The starting design was a 64-residue minibinder with two helices, modelled against a DUF7344 domain-containing protein from Halostella.

Target sequence: MAPTDRTLDAESQNVTSTSLDEIFGTLANEKRRFTLYYLRERPTTTVDELADVLATKALVDTPTLSLSGYRDEMLIRLDHVHLQKLEATSLVTYDRETGRVALAALPPVVESVLDHAMPMERVDLADAFGVEIG

Starting binder: SRRRRRRRLRELDEEIQAIVVALHEFEAAHGNLRDASPEELRQYRRARRRLYRLVREFFRVLRQ

In silico complex, binder last:
Amino acid sequence: MAPTDRTLDAESQNVTSTSLDEIFGTLANEKRRFTLYYLRERPTTTVDELADVLATKALVDTPTLSLSGYRDEMLIRLDHVHLQKLEATSLVTYDRETGRVALAALPPVVESVLDHAMPMERVDLADAFGVEIG
Amino acid sequence: SRRRRRRRLRELDEEIQAIVVALHEFEAAHGNLRDASPEELRQYRRARRRLYRLVREFFRVLRQ
Repeated sequence: MAPTDRTLDAESQNVTSTSLDEIFGTLANEKRRFTLYYLRERPTTTVDELADVLATKALVDTPTLSLSGYRDEMLIRLDHVHLQKLEATSLVTYDRETGRVALAALPPVVESVLDHAMPMERVDLADAFGVEIG
Repeated sequence: SRRRRRRRLRELDEEIQAIVVALHEFEAAHGNLRDASPEELRQYRRARRRLYRLVREFFRVLRQ
């Protein structure tokens, strides 16, 4: 029966469709990890704000010749690559029409990876990303 | 106006670059922060927060 099959398929996709390989592949990029670090402090944002934040971090870590050029490249990569990968593994939701990005419920394995990885990276979330504005 | 916007961007860029240089020099002088006093770390963190605010303002003005 189609309703039963559809229901089982949806639950299977939601529970078992995201493999560990897909999760680790999604986490194997510093920009995607930083997006998740940021969203854990600010669970709802926009792709434009993320581009600003990631470009700002890159500038502080490694000065560039052009603030606007690098920010625009970051926005394109966020929209076309990074947010798609994060959404495909159900770690974020991304509404392209509004630009809204929100943290989804993270699996415990993802939380564990981020908790262990963040001290090894140059991340100063409380001081660096303006979390105190809210 | 376009001229006022361009002047604002230039002013922001100048302050941004000055803070970036100062932060990198501070990190180098203090063993990547290991040798900084608590007061110096508070000032360093304040400067980093100001830097992030200025860069985000730069991008906001740029998009107008």

The binder's first helix rested I16, V20 and H24 on the target's L67, L59 and P63, respectively. Its second helix laid Y52, V55 and F59 along the target helix that runs from D52 to V60, while R49, R56 and R63 formed salt bridges with the target's D127, E49 and D52. All structures and effects here were computed by comparing predicted interfaces, and none was measured.

## R45→F

Binder R45, on the second helix, only grazed the target's D127. R45→F was predicted to leave stability about the same. The phenylalanine brushed D124 and D127, acidic residues that probably offered a ring little to grip. The starting design remained the working design.

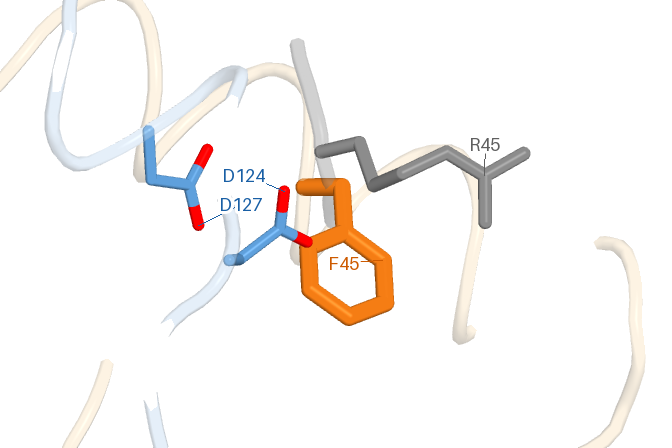
R45→F beside target D124 and D127, with the old side chain in gray, the new one in orange and target residues in blue. Throughout, dashed lines are the polar contacts of just the one model drawn; the description keeps to bonds found in a majority of the models.

## V55→I

V55→I added one carbon to a second-helix side chain that lay against the target's T56 and L59. It was predicted to stabilize the complex and entered the working design. Isoleucine kept both partners, perhaps filling the space more snugly, and binder R48 gained a salt bridge with target D61.

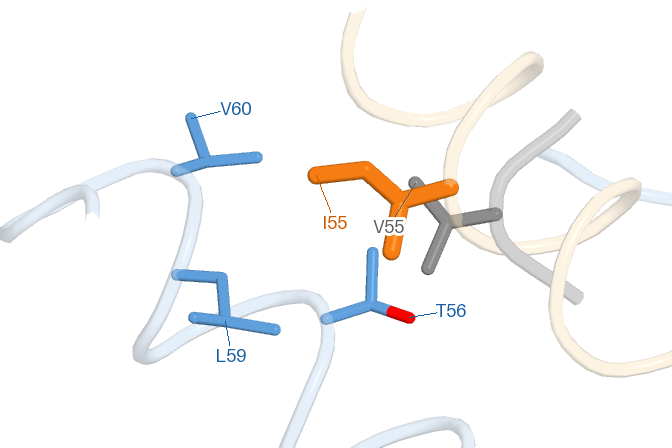
V55→I with target T56, L59 and V60.

## R49→F

One helical turn from R45, binder R49 leaned on the target's D127. With R49→F, predicted stability hardly moved, and the change was not kept. The ring leaned on the same aspartate, suggesting that the positive charge here was dispensable.

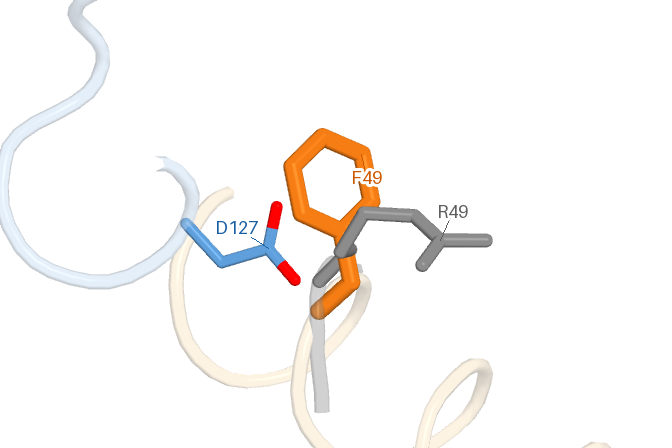
R49→F next to target D127.

## E27→R

E27→R reversed a charge on the first helix. The glutamate had initially paired with target R122 but had no lasting partner in the working design. The model predicted a large stabilization, and the change was carried forward.

The arginine itself only skimmed target V60, but the binder shifted. Its D13 now made hydrogen bonds to the target's S68 and L67 backbone, and its Q17 to the P63 backbone. A positive charge may suit this largely acidic surface, though the benefit seems to have come through the new seating.

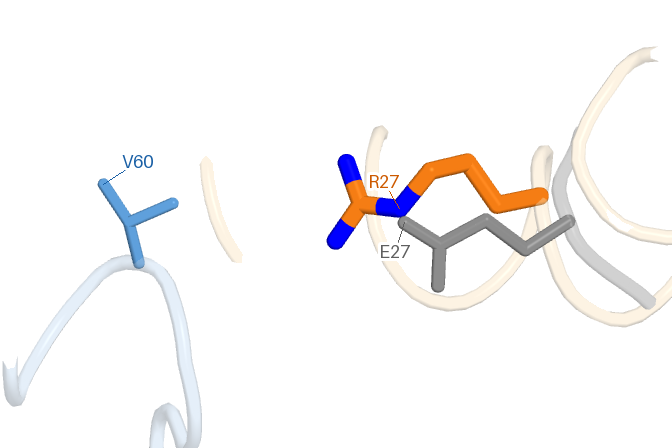
E27→R near target V60.

## F26→V

Neighbouring binder residue F26 made no regular contact with the target. F26→V was predicted to destabilize the complex strongly and was dropped. Valine made no contact either, so the interface offers no explanation. The binder's own structure may have suffered, since valine is smaller and less suited to helices.

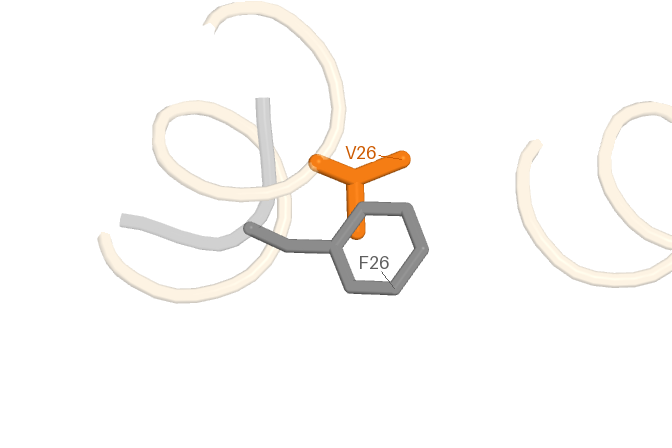
F26→V, with no target residue close enough to draw.

## Q17→Y

On the first helix, Q17 donated a hydrogen bond to the backbone of target P63. Q17→Y made little difference to predicted stability, so glutamine stayed. Tyrosine preserved the bond and also rested against P63 and L65 in the target's loop, extra contact that brought no evident gain.

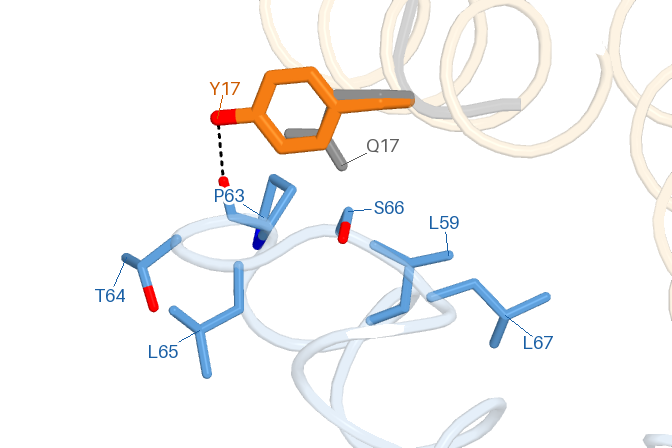
Q17→Y beside the target stretch from P63 to L67, plus L59.

## I55→E

I55→E put an acid where the binder's isoleucine now nestled against target T56 and L67. A severe destabilization was predicted, and isoleucine was retained. The model could not place this variant reliably. Burying a charge against a mostly nonpolar patch probably cost too much.

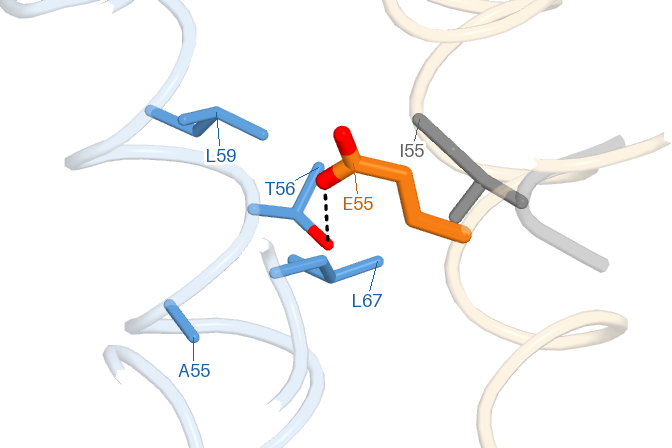
I55→E among target A55, T56, L59 and L67.

## F59→H

The ring of binder F59, on the second helix, sat against the target's D52, L67 and F129. F59→H was predicted to be roughly neutral and was not adopted. Histidine gave up the L67 and F129 contacts but formed hydrogen bonds to D52 and T56. The two apparently balanced at this partly polar site.

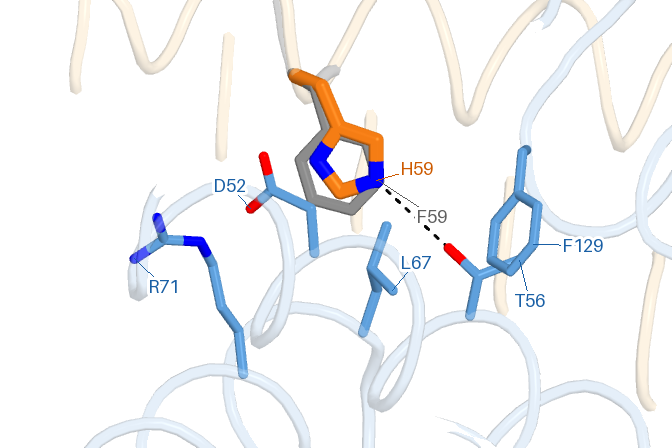
F59→H surrounded by target D52, T56, L67, R71 and F129.

## Q17→M

Q17→M swapped the amide that bonded to the target's P63 backbone for a nonpolar chain. This was predicted to destabilize the complex sharply, and Q17 stayed. Methionine just reached target T64, the binder moved, and its D13 lost the bonds to L67 and S68. Glutamine and tyrosine can both donate a side-chain hydrogen bond and methionine cannot, which likely explains the difference.

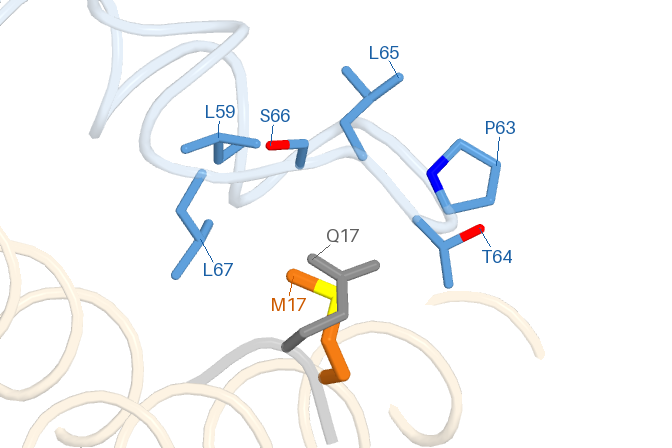
Q17→M near target L59, P63, T64 and L67.

## F59→Q

F59→Q removed the binder ring that touched target D52, L67 and F129. Predicted stability fell steeply, and the change was discarded. No dependable binding arrangement emerged. Since histidine was tolerated, polarity alone was probably not the problem, and the site seems to favor a flat ring over a flexible chain.

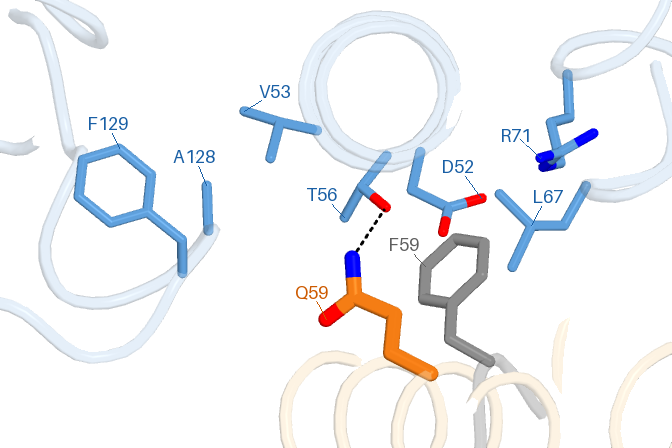
F59→Q with target D52, T56, L67 and F129.

## R63→M

Near the binder's C-terminus, R63 formed a salt bridge with target D52 and a hydrogen bond to the D48 backbone, while lying close to the like-charged R71. R63→M was predicted to be strongly destabilizing and was set aside. Methionine made only glancing contact with R71, and the binder shifted, losing the hydrogen bonds from D13. The links to D52 and D48 apparently outweighed any repulsion.

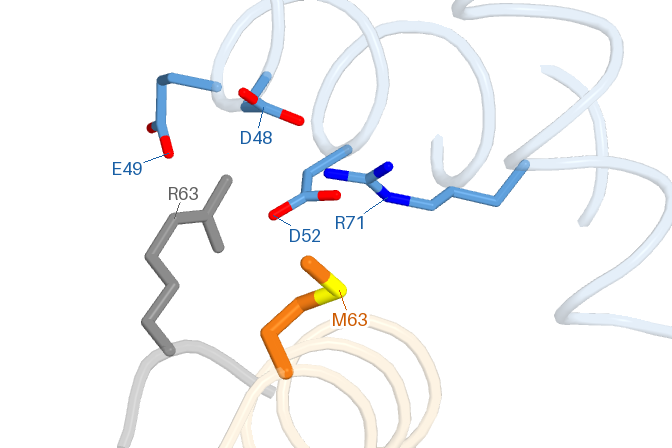
R63→M near target D48, E49, D52 and R71.

## R56→L

Binder R56 reached from the second helix to bond with the target's D127 backbone and rest on A128. The prediction for R56→L was essentially unchanged stability, leaving the working design as it was. In a shifted arrangement, leucine lay against target D52, V53, T56 and V131. That packing, along with a restored salt bridge from binder R48 to target D61, may have offset the hydrogen bonds lost at binder positions 13, 17 and 56.

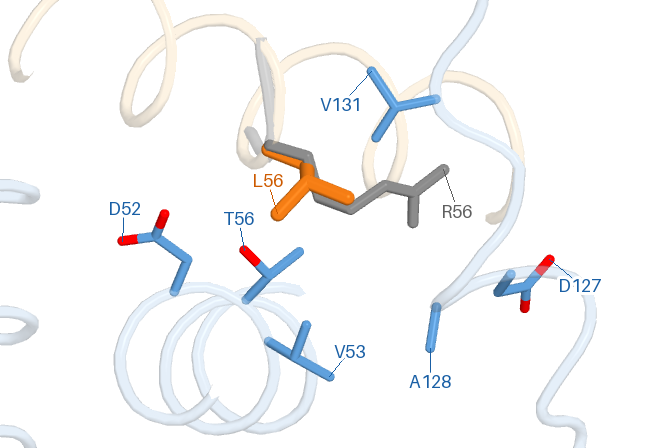
R56→L with target D52, V53, T56, D127, A128 and V131, the old binder overlaid on the new pose.

## R63→W

R63→W placed a bulky ring where the binder's arginine held target D52 and the D48 backbone. The complex was predicted to be much less stable, so arginine remained. Tryptophan settled against target R71, but the binder moved and the D13 and Q17 bonds were lost. As with methionine, a nonpolar contact seemed a poor substitute for the salt bridge.

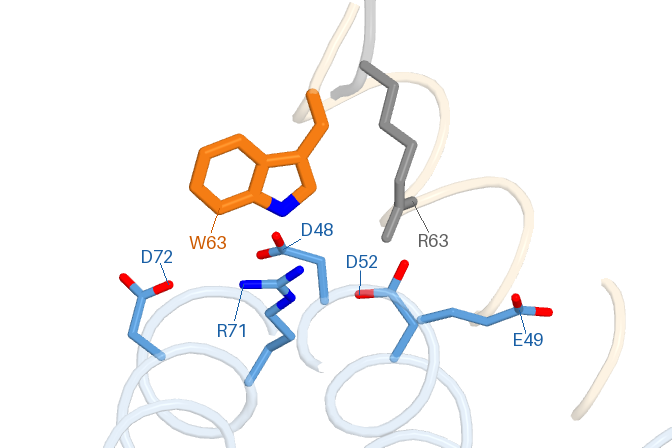
R63→W among target D48, E49, D52, R71 and D72.

## L62→E

Binder L62, at the end of the second helix, lay against target R71. L62→E was predicted to destabilize the complex considerably and was not kept. Instead of pairing with R71, the glutamate bonded to target S68 and the G69 backbone. The binder shifted and lost the D13 and Q17 bonds, so the acid may have competed with D13 for S68.

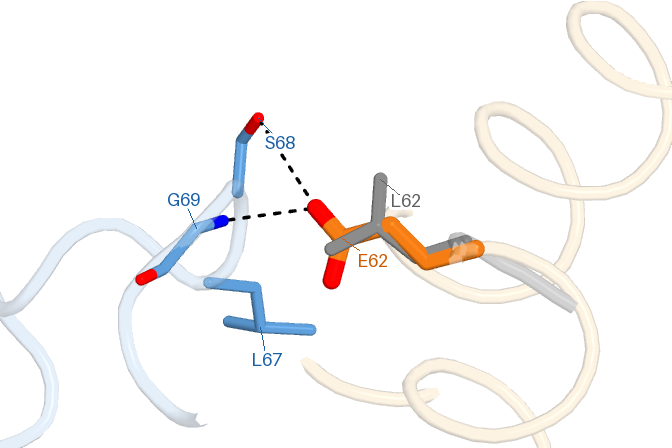
L62→E beside target L67, S68 and G69, the old binder overlaid on the new pose.

## R56→H

R56→H shortened the binder side chain that spanned to target D127 and A128. The model predicted a major loss of stability, and R56 stayed. Histidine found no consistent partner. It presumably lacked both arginine's reach and leucine's ability to find alternative nonpolar packing.

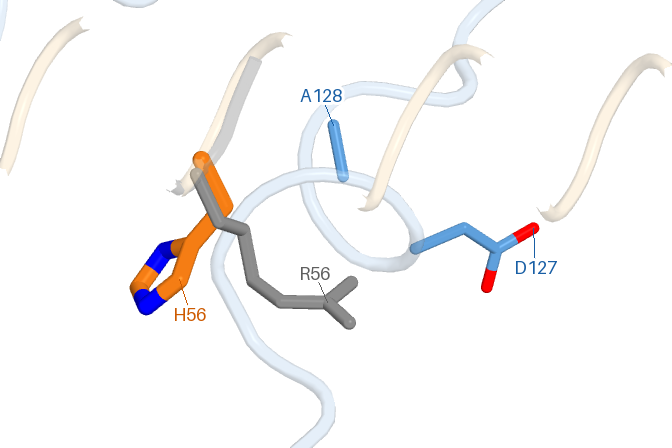
R56→H near target D127 and A128.

## V20→A

V20→A trimmed a first-helix side chain that pressed on target L59 and P63. It was predicted to stabilize the complex and joined the working design. Alanine kept both contacts, while binder Q17 and R27 gained hydrogen bonds to the backbones of target L65 and V60, respectively, and binder Y52 came to rest on V60. The smaller side chain probably let the helix sit closer.

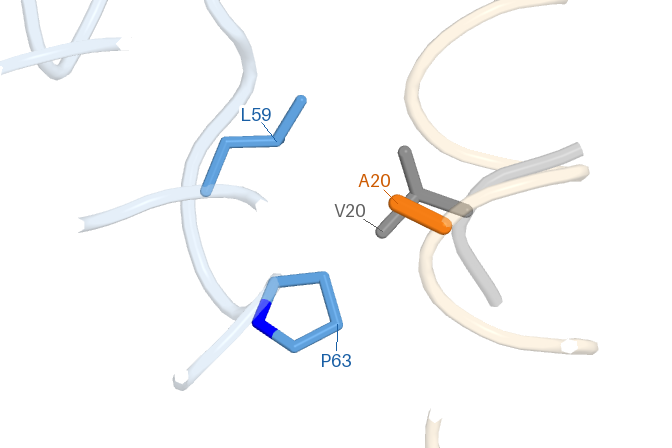
V20→A against target L59 and P63.

## The resulting design

The best design was V20→A + E27→R + V55→I. It was predicted to form a much more stable complex than the starting design, and its interface was modelled with confidence.

Final binder: SRRRRRRRLRELDEEIQAIAVALHEFRAAHGNLRDASPEELRQYRRARRRLYRLIREFFRVLRQ

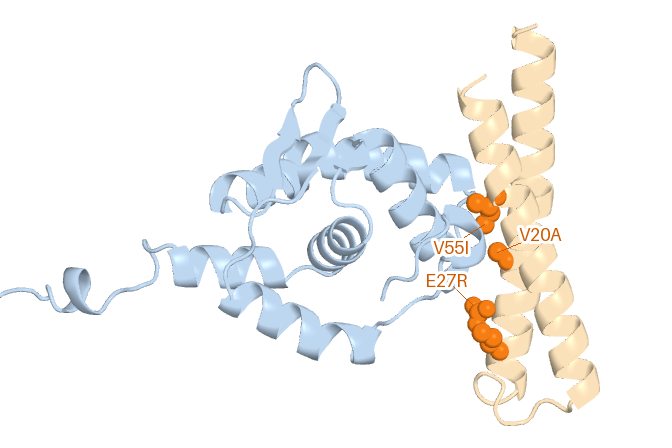
The final complex, with the target in pale blue, the binder in pale orange and the side chains changed from the start as orange spheres.

## What this target wants

The predictions favor a nonpolar centre bordered by hydrogen bonds. On the binder's first helix, that means a small residue at 20 against target L59 and P63, a hydrogen-bond donor at 17 for the loop backbone, and arginine over glutamate at 27. Binder D13 also held the target's L67 and S68, and I16 and F58 covered L67, though these positions were never varied.

On the second helix, the predictions favor isoleucine at 55, a ring at 59, leucine at 62 and arginine at 63 to pair with target D52. Position 56 accepted arginine or leucine, while phenylalanine at 45 or 49 added nothing. They argue against acids at 55 or 62, methionine at 17, glutamine at 59, histidine at 56 and nonpolar replacements at 63. They also favor keeping binder F26, even though it made no steady contact with the target.